The molybdopterin synthase sulfur carrier subunit from Gammaproteobacteria presents a chemically mixed site: aromatic side chains on a sheet, charged and polar groups around them, and a tail ending in two glycines that offer only backbone. A binder has to cover nonpolar surface here without leaving buried polar groups unpaired.

Target sequence: MINVVLFASVREKAGCDSLEVECANCTIKELKQQLMAQGEQWQQALQGNILAAVDQEMVVDSFILKDHCEVAFFPPVTGG

Starting minibinder, 65 residues with two interface helices: SLEKVLRAIRLMEKVLELFINEVRKVLREHGGSEAIRKVEDIRRDTADILGDIADTLLKRLRAMQ

In silico complex, binder last:
């Protein structure tokens, strides 16, 4: 089980602040795709350049998730 | 737990690093009113993310009572 926490516009668009997901041994990219397939709100929340941190370390989309880690998603800090 | 509280603080530190780096980039690439507008937008985006992380921190602290 992966604990996913969502912040800022990602939380607002997805309509939840956290959830648990079965995605051990998948990548961040695969996790994003799995969530985006669940509905339009998820596609809106995670499309584009959404940043990810795993156990409070910034990671790239190819990062491989381990069971029981915490994944945080938040929008880029680009000013618009 | 205390560990979950400290994790929220570390995430705030990472977001602050992103803020600092983005402001430096804006000041290098833009001037005048353009730079002011971009820095104001970065501040708003950063405050939004940090506020949500701080709310998570508070939720975790209240759960320890």
């Amino acid at each position: 089980m992966i604990n996913v926490v969502l912040f800022a516009s990602v939380r607002e668009k997805a309509g939840c602040d956290s959830l648990e997901v079965e995605c051990a041994n998948c990548t961040i990219k695969e996790l994003k795709q799995q969530l985006m397939a669940q509905g339009e709100q998820w596609q809106q929340a995670l499309q584009g350049n959404i940043l990810a941190a795993v156990d409070q370390e910034m990671v790239v989309d190819s990062f491989i998730l381990k069971d029981h880690c915490e994944v945080a998603f938040f929008p880029p800090v680009t000013g618009g | 737990s205390l560990e979950k509280v400290l994790r929220a603080i570390r995430l705030m530190e990472k977001v602050l690093e992103l803020f600092i780096n983005e402001v430096r980039k804006v000041l290098r690439e833009h001037g005048g009113s353009e730079a002011i507008r971009k820095v104001e937008d970065i501040r708003r985006d950063t405050a939004d993310i940090l506020g949500d992380i701080a709310d998570t921190l508070l939720k975790r602290l209240r759960a320890m009572q």

All structures and effects on binding are computed, not measured. Each step mutates the best design so far, called the reference, and is compared with it.

Step 1, K14Y/D52I: predicted binding deteriorates versus the reference. In the starting binder, K14 on helix 1 forms a salt bridge with target E57, while D52 on helix 2 pairs with target R11 and hydrogen-bonds to the backbone of target A8. Both charges are removed, which may explain the decline, but the variant cannot be placed reliably.

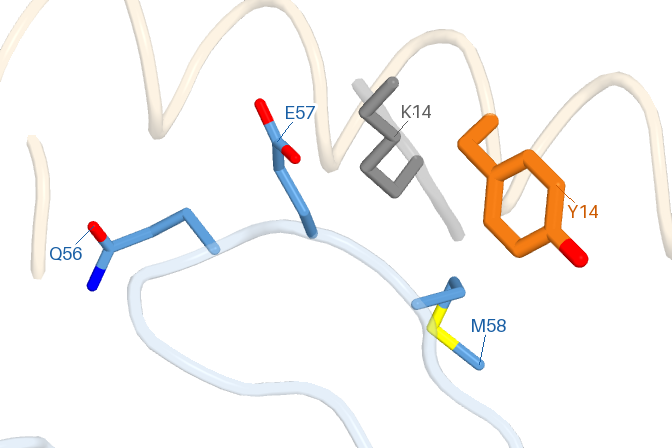
K14Y with target Q56, E57 and M58; close-ups show old side chains in gray, new ones in orange and target residues in blue. Only one of the repeated predictions is pictured each time, with dashes for its possible hydrogen bonds; a bond that most other predictions lack is treated as absent in the text.

In step 2, F19I/I42Y is predicted to weaken binding. Binder F19 (helix 1) only grazes target V77, and I42 (helix 2) lightly touches the target tail from V77 to G79. The variant's placement is uncertain, and these marginal contacts do not explain the loss.

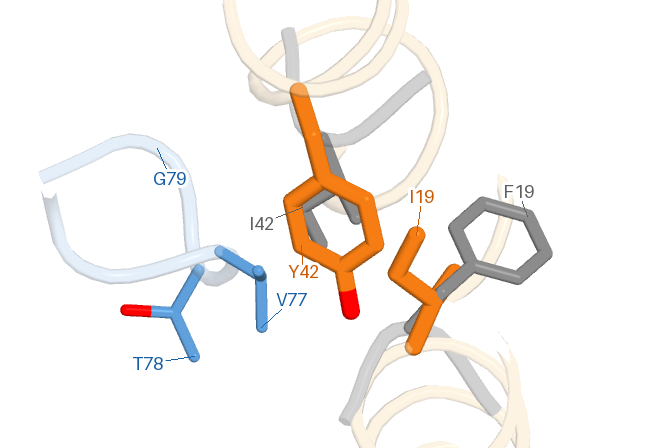
F19I/I42Y with target V77, T78 and G79.

Relative to the reference, R7I/L11M in step 3 seems to disfavor the modelled complex. On helix 1, R7 rests against target Q56 and L11 against target F7. A branched nonpolar side chain may suit the glutamine poorly, but no dependable pose is available to check this.

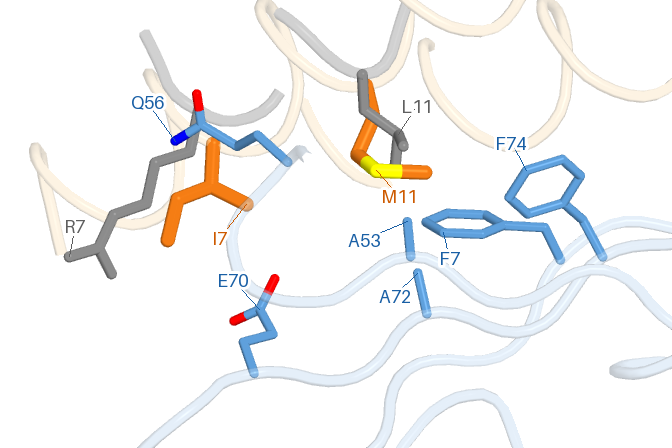
R7I/L11M with target F7, Q56, F74 and neighbors.

In step 4, K14M/I53V is computed to be highly favorable for binding and becomes the reference. Binder position 14 trades its salt bridge for packing against target A53, Q56, E57, M58 and F74, suggesting that a flexible nonpolar chain fits this patch. On helix 2, the smaller V53 still meets target F7, and T56 gains a hydrogen bond to target R11. This step alone cannot divide the credit.

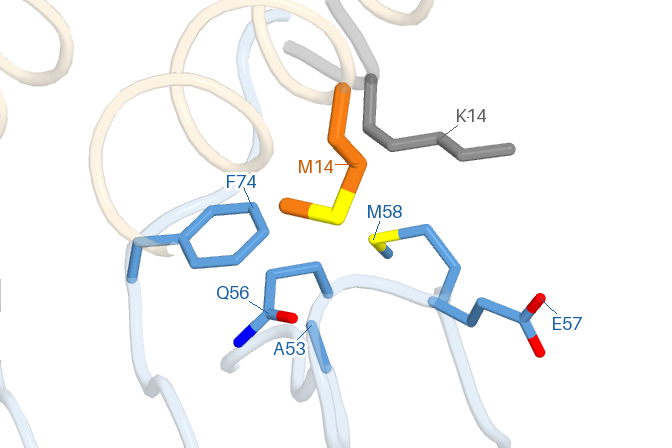
K14M with target A53, Q56, E57, M58 and F74.

The D45Q/T46F variant of step 5 is judged worse in predicted binding. On helix 2, position 45 shifts its hydrogen bond from the backbone of target G79 to that of T78. Binder T46 brushes target V77, whereas F46 finds no steady partner, and the bond from binder T56 to target R11 disappears. The bulky ring may disturb how the helix sits.

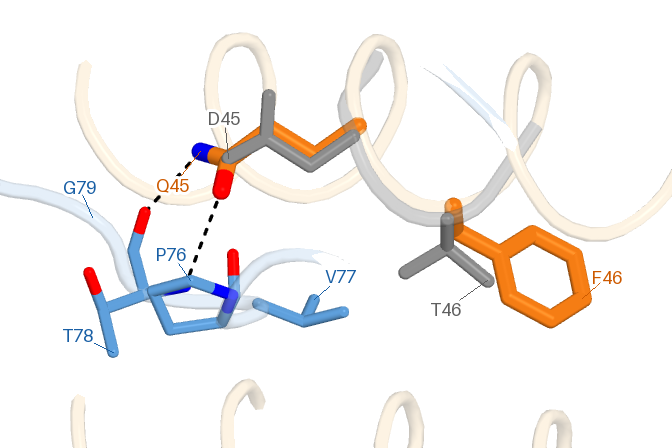
D45Q/T46F with target P76 through G79.

Judged against the reference, D41L/D48E in step 6 confers essentially no predicted change, and is not kept. On helix 2, position 41 remains at the fringe of the target tail. E48, like D48, lies against target A8 and near the negative charge of target E12, so the local chemistry is much the same.

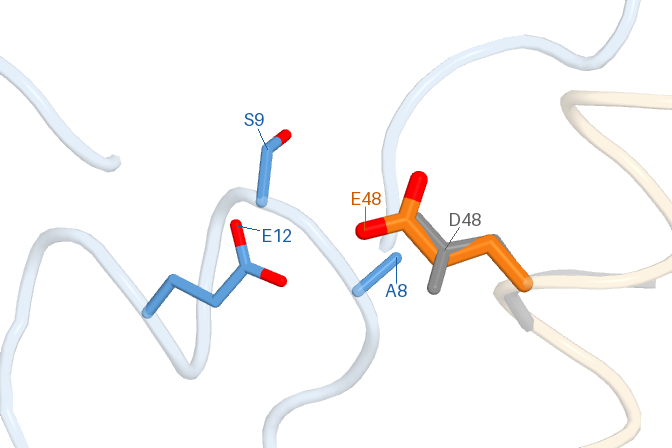
D48E with target A8, S9 and E12.

Step 7, R10Q/D45A: predicted binding holds about steady, and the reference stays. Binder Q10 still touches target Q56 but lacks the arginine's hydrogen bond, and A45 gives up the bond to the backbone of target G79. Either these bonds contribute little here, or new packing of binder I42 against that glycine compensates.

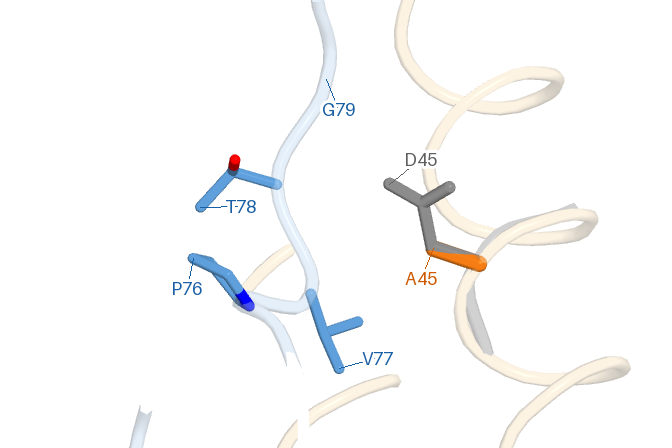
D45A with target P76 through G79.

In step 8, D45Q/D55E strengthens predicted binding and is carried forward. The longer Q45, whose amide both donates and accepts hydrogen bonds, reaches the backbone of target T78 as well as G79. Further along helix 2, E55 forms a salt bridge with target R11, which D55 scarcely reaches. Since D45Q also appears in step 5, the loss there plausibly reflects T46F.

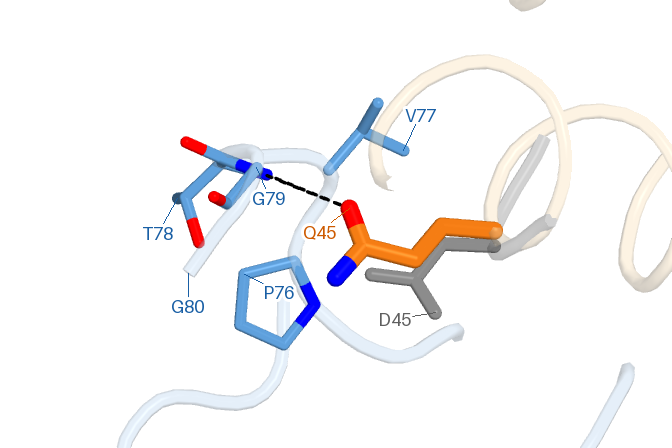
D45Q with target P76 through G80.

Relative to the new reference, E22F/E55D in step 9 appears to strongly disfavor the modelled complex. On helix 1, F22 retains contact with target V77, but the bridge from binder position 55 to target R11 is lost and binder I42 leaves target T78. An aromatic ring may be a poor neighbor for the tail's polar backbone, though its effect is not isolated.

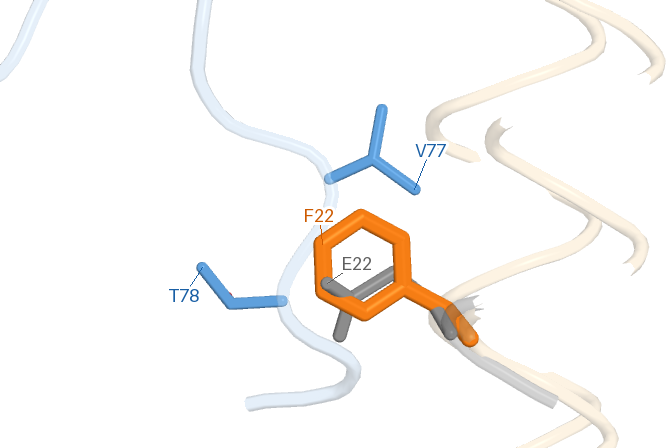
E22F with target V77 and T78.

In step 10, I42N/T46V is predicted to be very unfavorable for binding. Binder I42 lies along target V77, T78 and G79, whereas N42 packs only against T78 and hydrogen-bonds to the G79 backbone. Binder V46 gains a firmer contact with target V77, but R10 and L11 lose interactions with target Q56. The new contacts apparently do not repay the lost nonpolar cover.

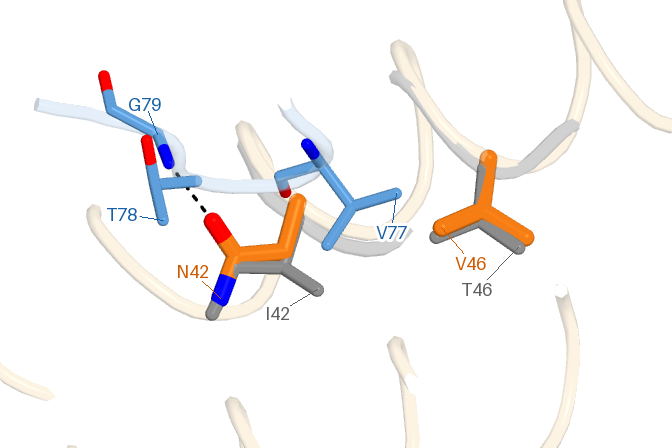
I42N/T46V with target V77, T78 and G79.

The V53I/E55D variant of step 11 is judged worse than the reference in computed binding. Both mutations restore starting residues. Binder I53 touches target F7 just as valine does, while D55 loses the salt bridge to target R11. That loss is the visible difference, although crowding by the larger isoleucine could also matter.

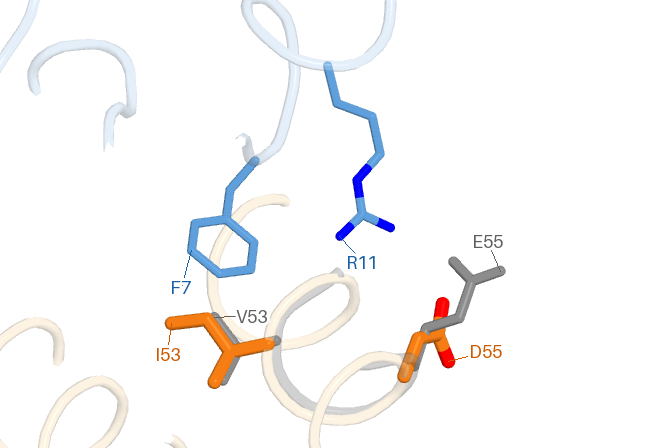
V53I/E55D with target F7 and R11.

Against the reference, M14I/L18P in step 12 confers greatly diminished predicted binding. The shorter, branched I14 reaches only target E57 and M58. Binder L18 covers target M58 and F74, whereas P18 makes no lasting contact. Both positions thus abandon target F74, and proline probably distorts helix 1 as well.

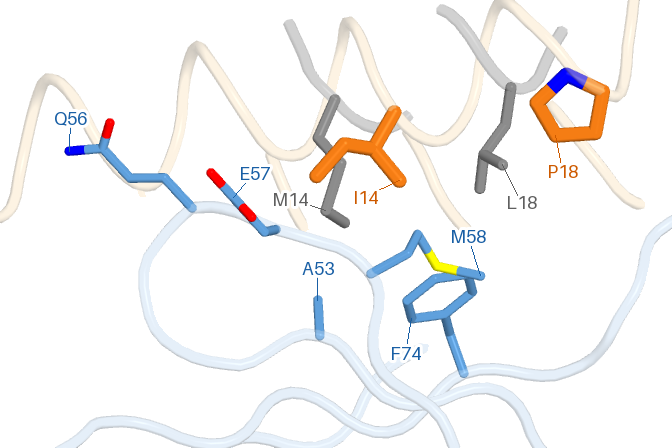
M14I/L18P with target A53, Q56, E57, M58 and F74.

Step 13, D41R/E55D: predicted binding improves, and the variant becomes the reference. Binder R41 keeps contact with target G79, K38 joins it there, and E22 regains target T78. The salt bridge at binder position 55 is lost, as are some tail contacts of I42 and Q45. Replacing an acid with a base may suit the target's nearby carboxyl terminus, although no salt bridge is seen there. E55 appears dispensable in this setting, so E55D need not account for steps 9 and 11.

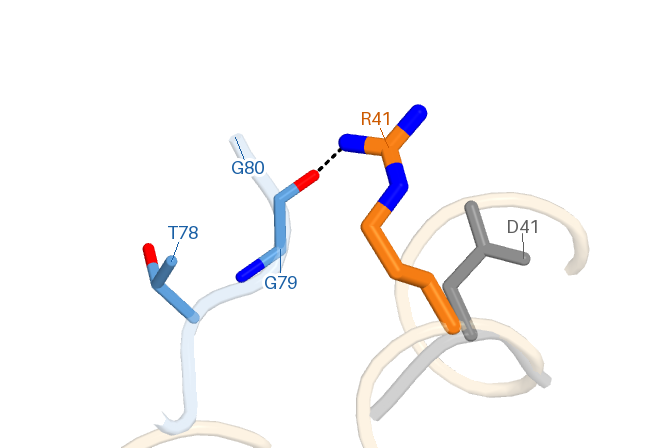
D41R with target T78, G79 and G80.

In step 14, F19K/I42P is expected to weaken binding sharply. In the reference, F19 skims target V77 and I42 supports target T78 and G79. No trustworthy arrangement emerges for the variant. Proline likely disrupts helix 2 beside the tail, and lysine may upset packing between the helices.

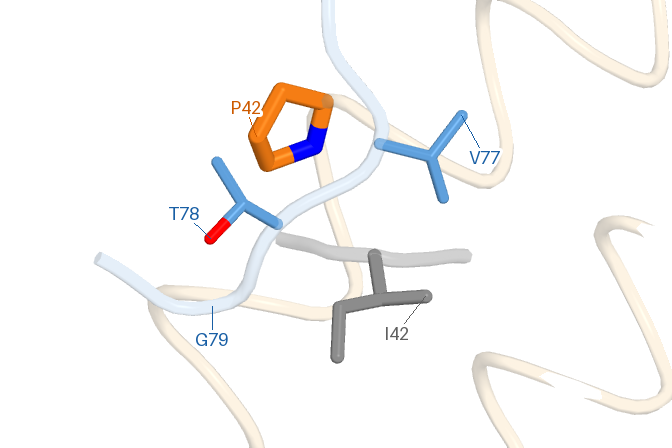
I42P, overlaid on the reference pose, with target V77, T78 and G79.

Relative to the reference, E22H/I49L in step 15 seems to greatly disfavor the predicted complex. Binder H22 stays against target V77 and T78 but lacks glutamate's hydrogen bonds to T78 and the G79 backbone. On helix 2, L49 keeps target F74 while exchanging P75 for F7. Either change could loosen the hold on the tail.

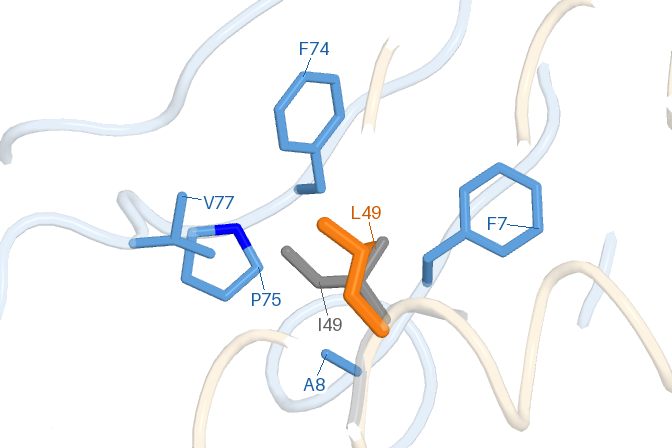
I49L with target F7, A8, F74, P75 and V77.

In step 16, L11S/D52V is computed to be strongly unfavorable for binding. Serine is probably too small and polar to replace leucine against target F7 and Q56. Valine cannot reproduce the bonds from binder D52 to target R11 and the A8 backbone. These explanations rest on the old contacts, since the variant's position is unresolved.

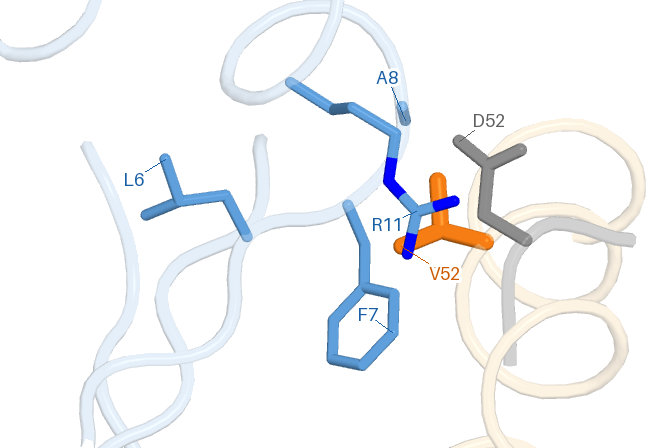
D52V, overlaid on the reference pose, with target L6, F7, A8 and R11.

The R7S/L18M variant of step 17 is judged worse in modelled binding. Binder S7 still meets target Q56, and M18 still covers target M58 and F74, so the contacts leave the decline unexplained.

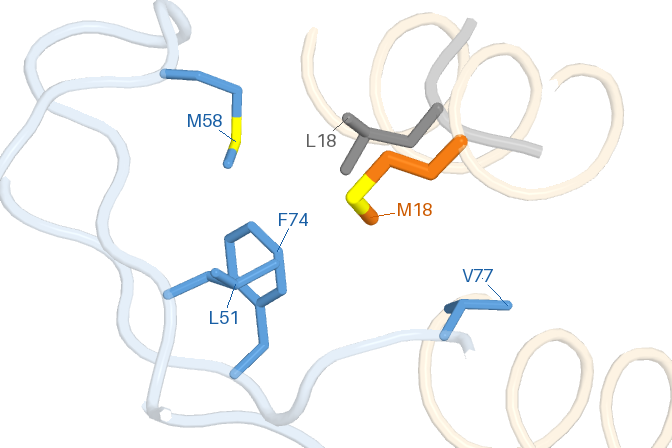
L18M with target L51, M58, F74 and V77.

Judged against the reference, R10S/K38T in step 18 confers much poorer predicted binding. The shorter side chains lose their hydrogen bonds, from position 10 to target Q56 and from position 38 (helix 2) to the backbone of target G79. Binder M14 also leaves target F74 and L18 leaves target M58, suggesting a wider shift than in step 7.

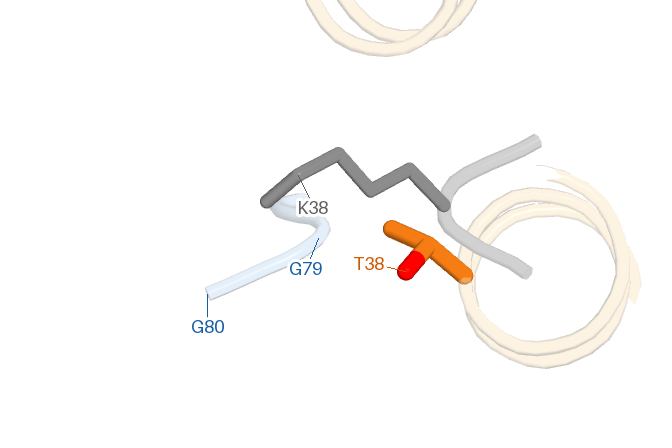
K38T with target G79 and G80.

The best design overall is that of step 13. It carries K14M/D41R/D45Q/I53V, has a confidently modelled interface and is predicted to bind far better than the start.

Final sequence: SLEKVLRAIRLMEMVLELFINEVRKVLREHGGSEAIRKVERIRRQTADILGDVADTLLKRLRAMQ

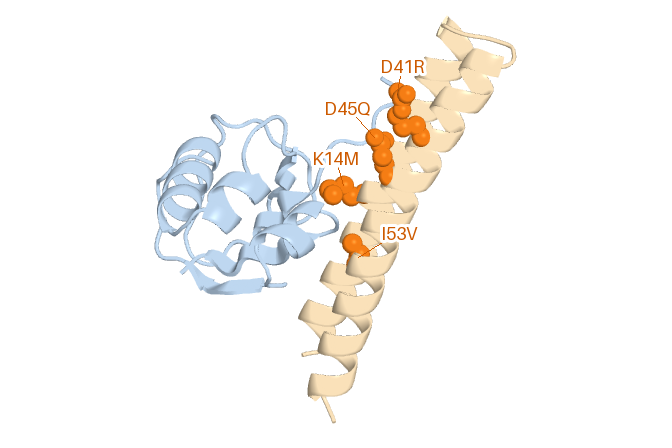
The whole final complex, with the target pale blue, the binder pale orange and side chains that differ from the start as orange spheres.

The predictions favor a nonpolar center, with binder L11 and V53 against target F7, and binder M14, L18 and I49 around target F74. At the rim, they favor an acidic D52 and a hydroxyl-bearing T56 facing target R11, with binder R7 and R10 beside target Q56. Binder K59 and R60 pair with target D17 and E70, though neither is varied. Along the target tail, the preferred binder combines nonpolar I42 with long polar or charged side chains: E22, K38 and Q45 hydrogen-bond to the backbone, and R41 lies alongside it.

The predictions argue against proline in either helix, nonpolar replacements for binder D52, aromatic rings at positions 22, 42 or 46, and small polar residues at 11, 38 or 42. Because all mutations come in pairs, these single-position preferences remain inferences.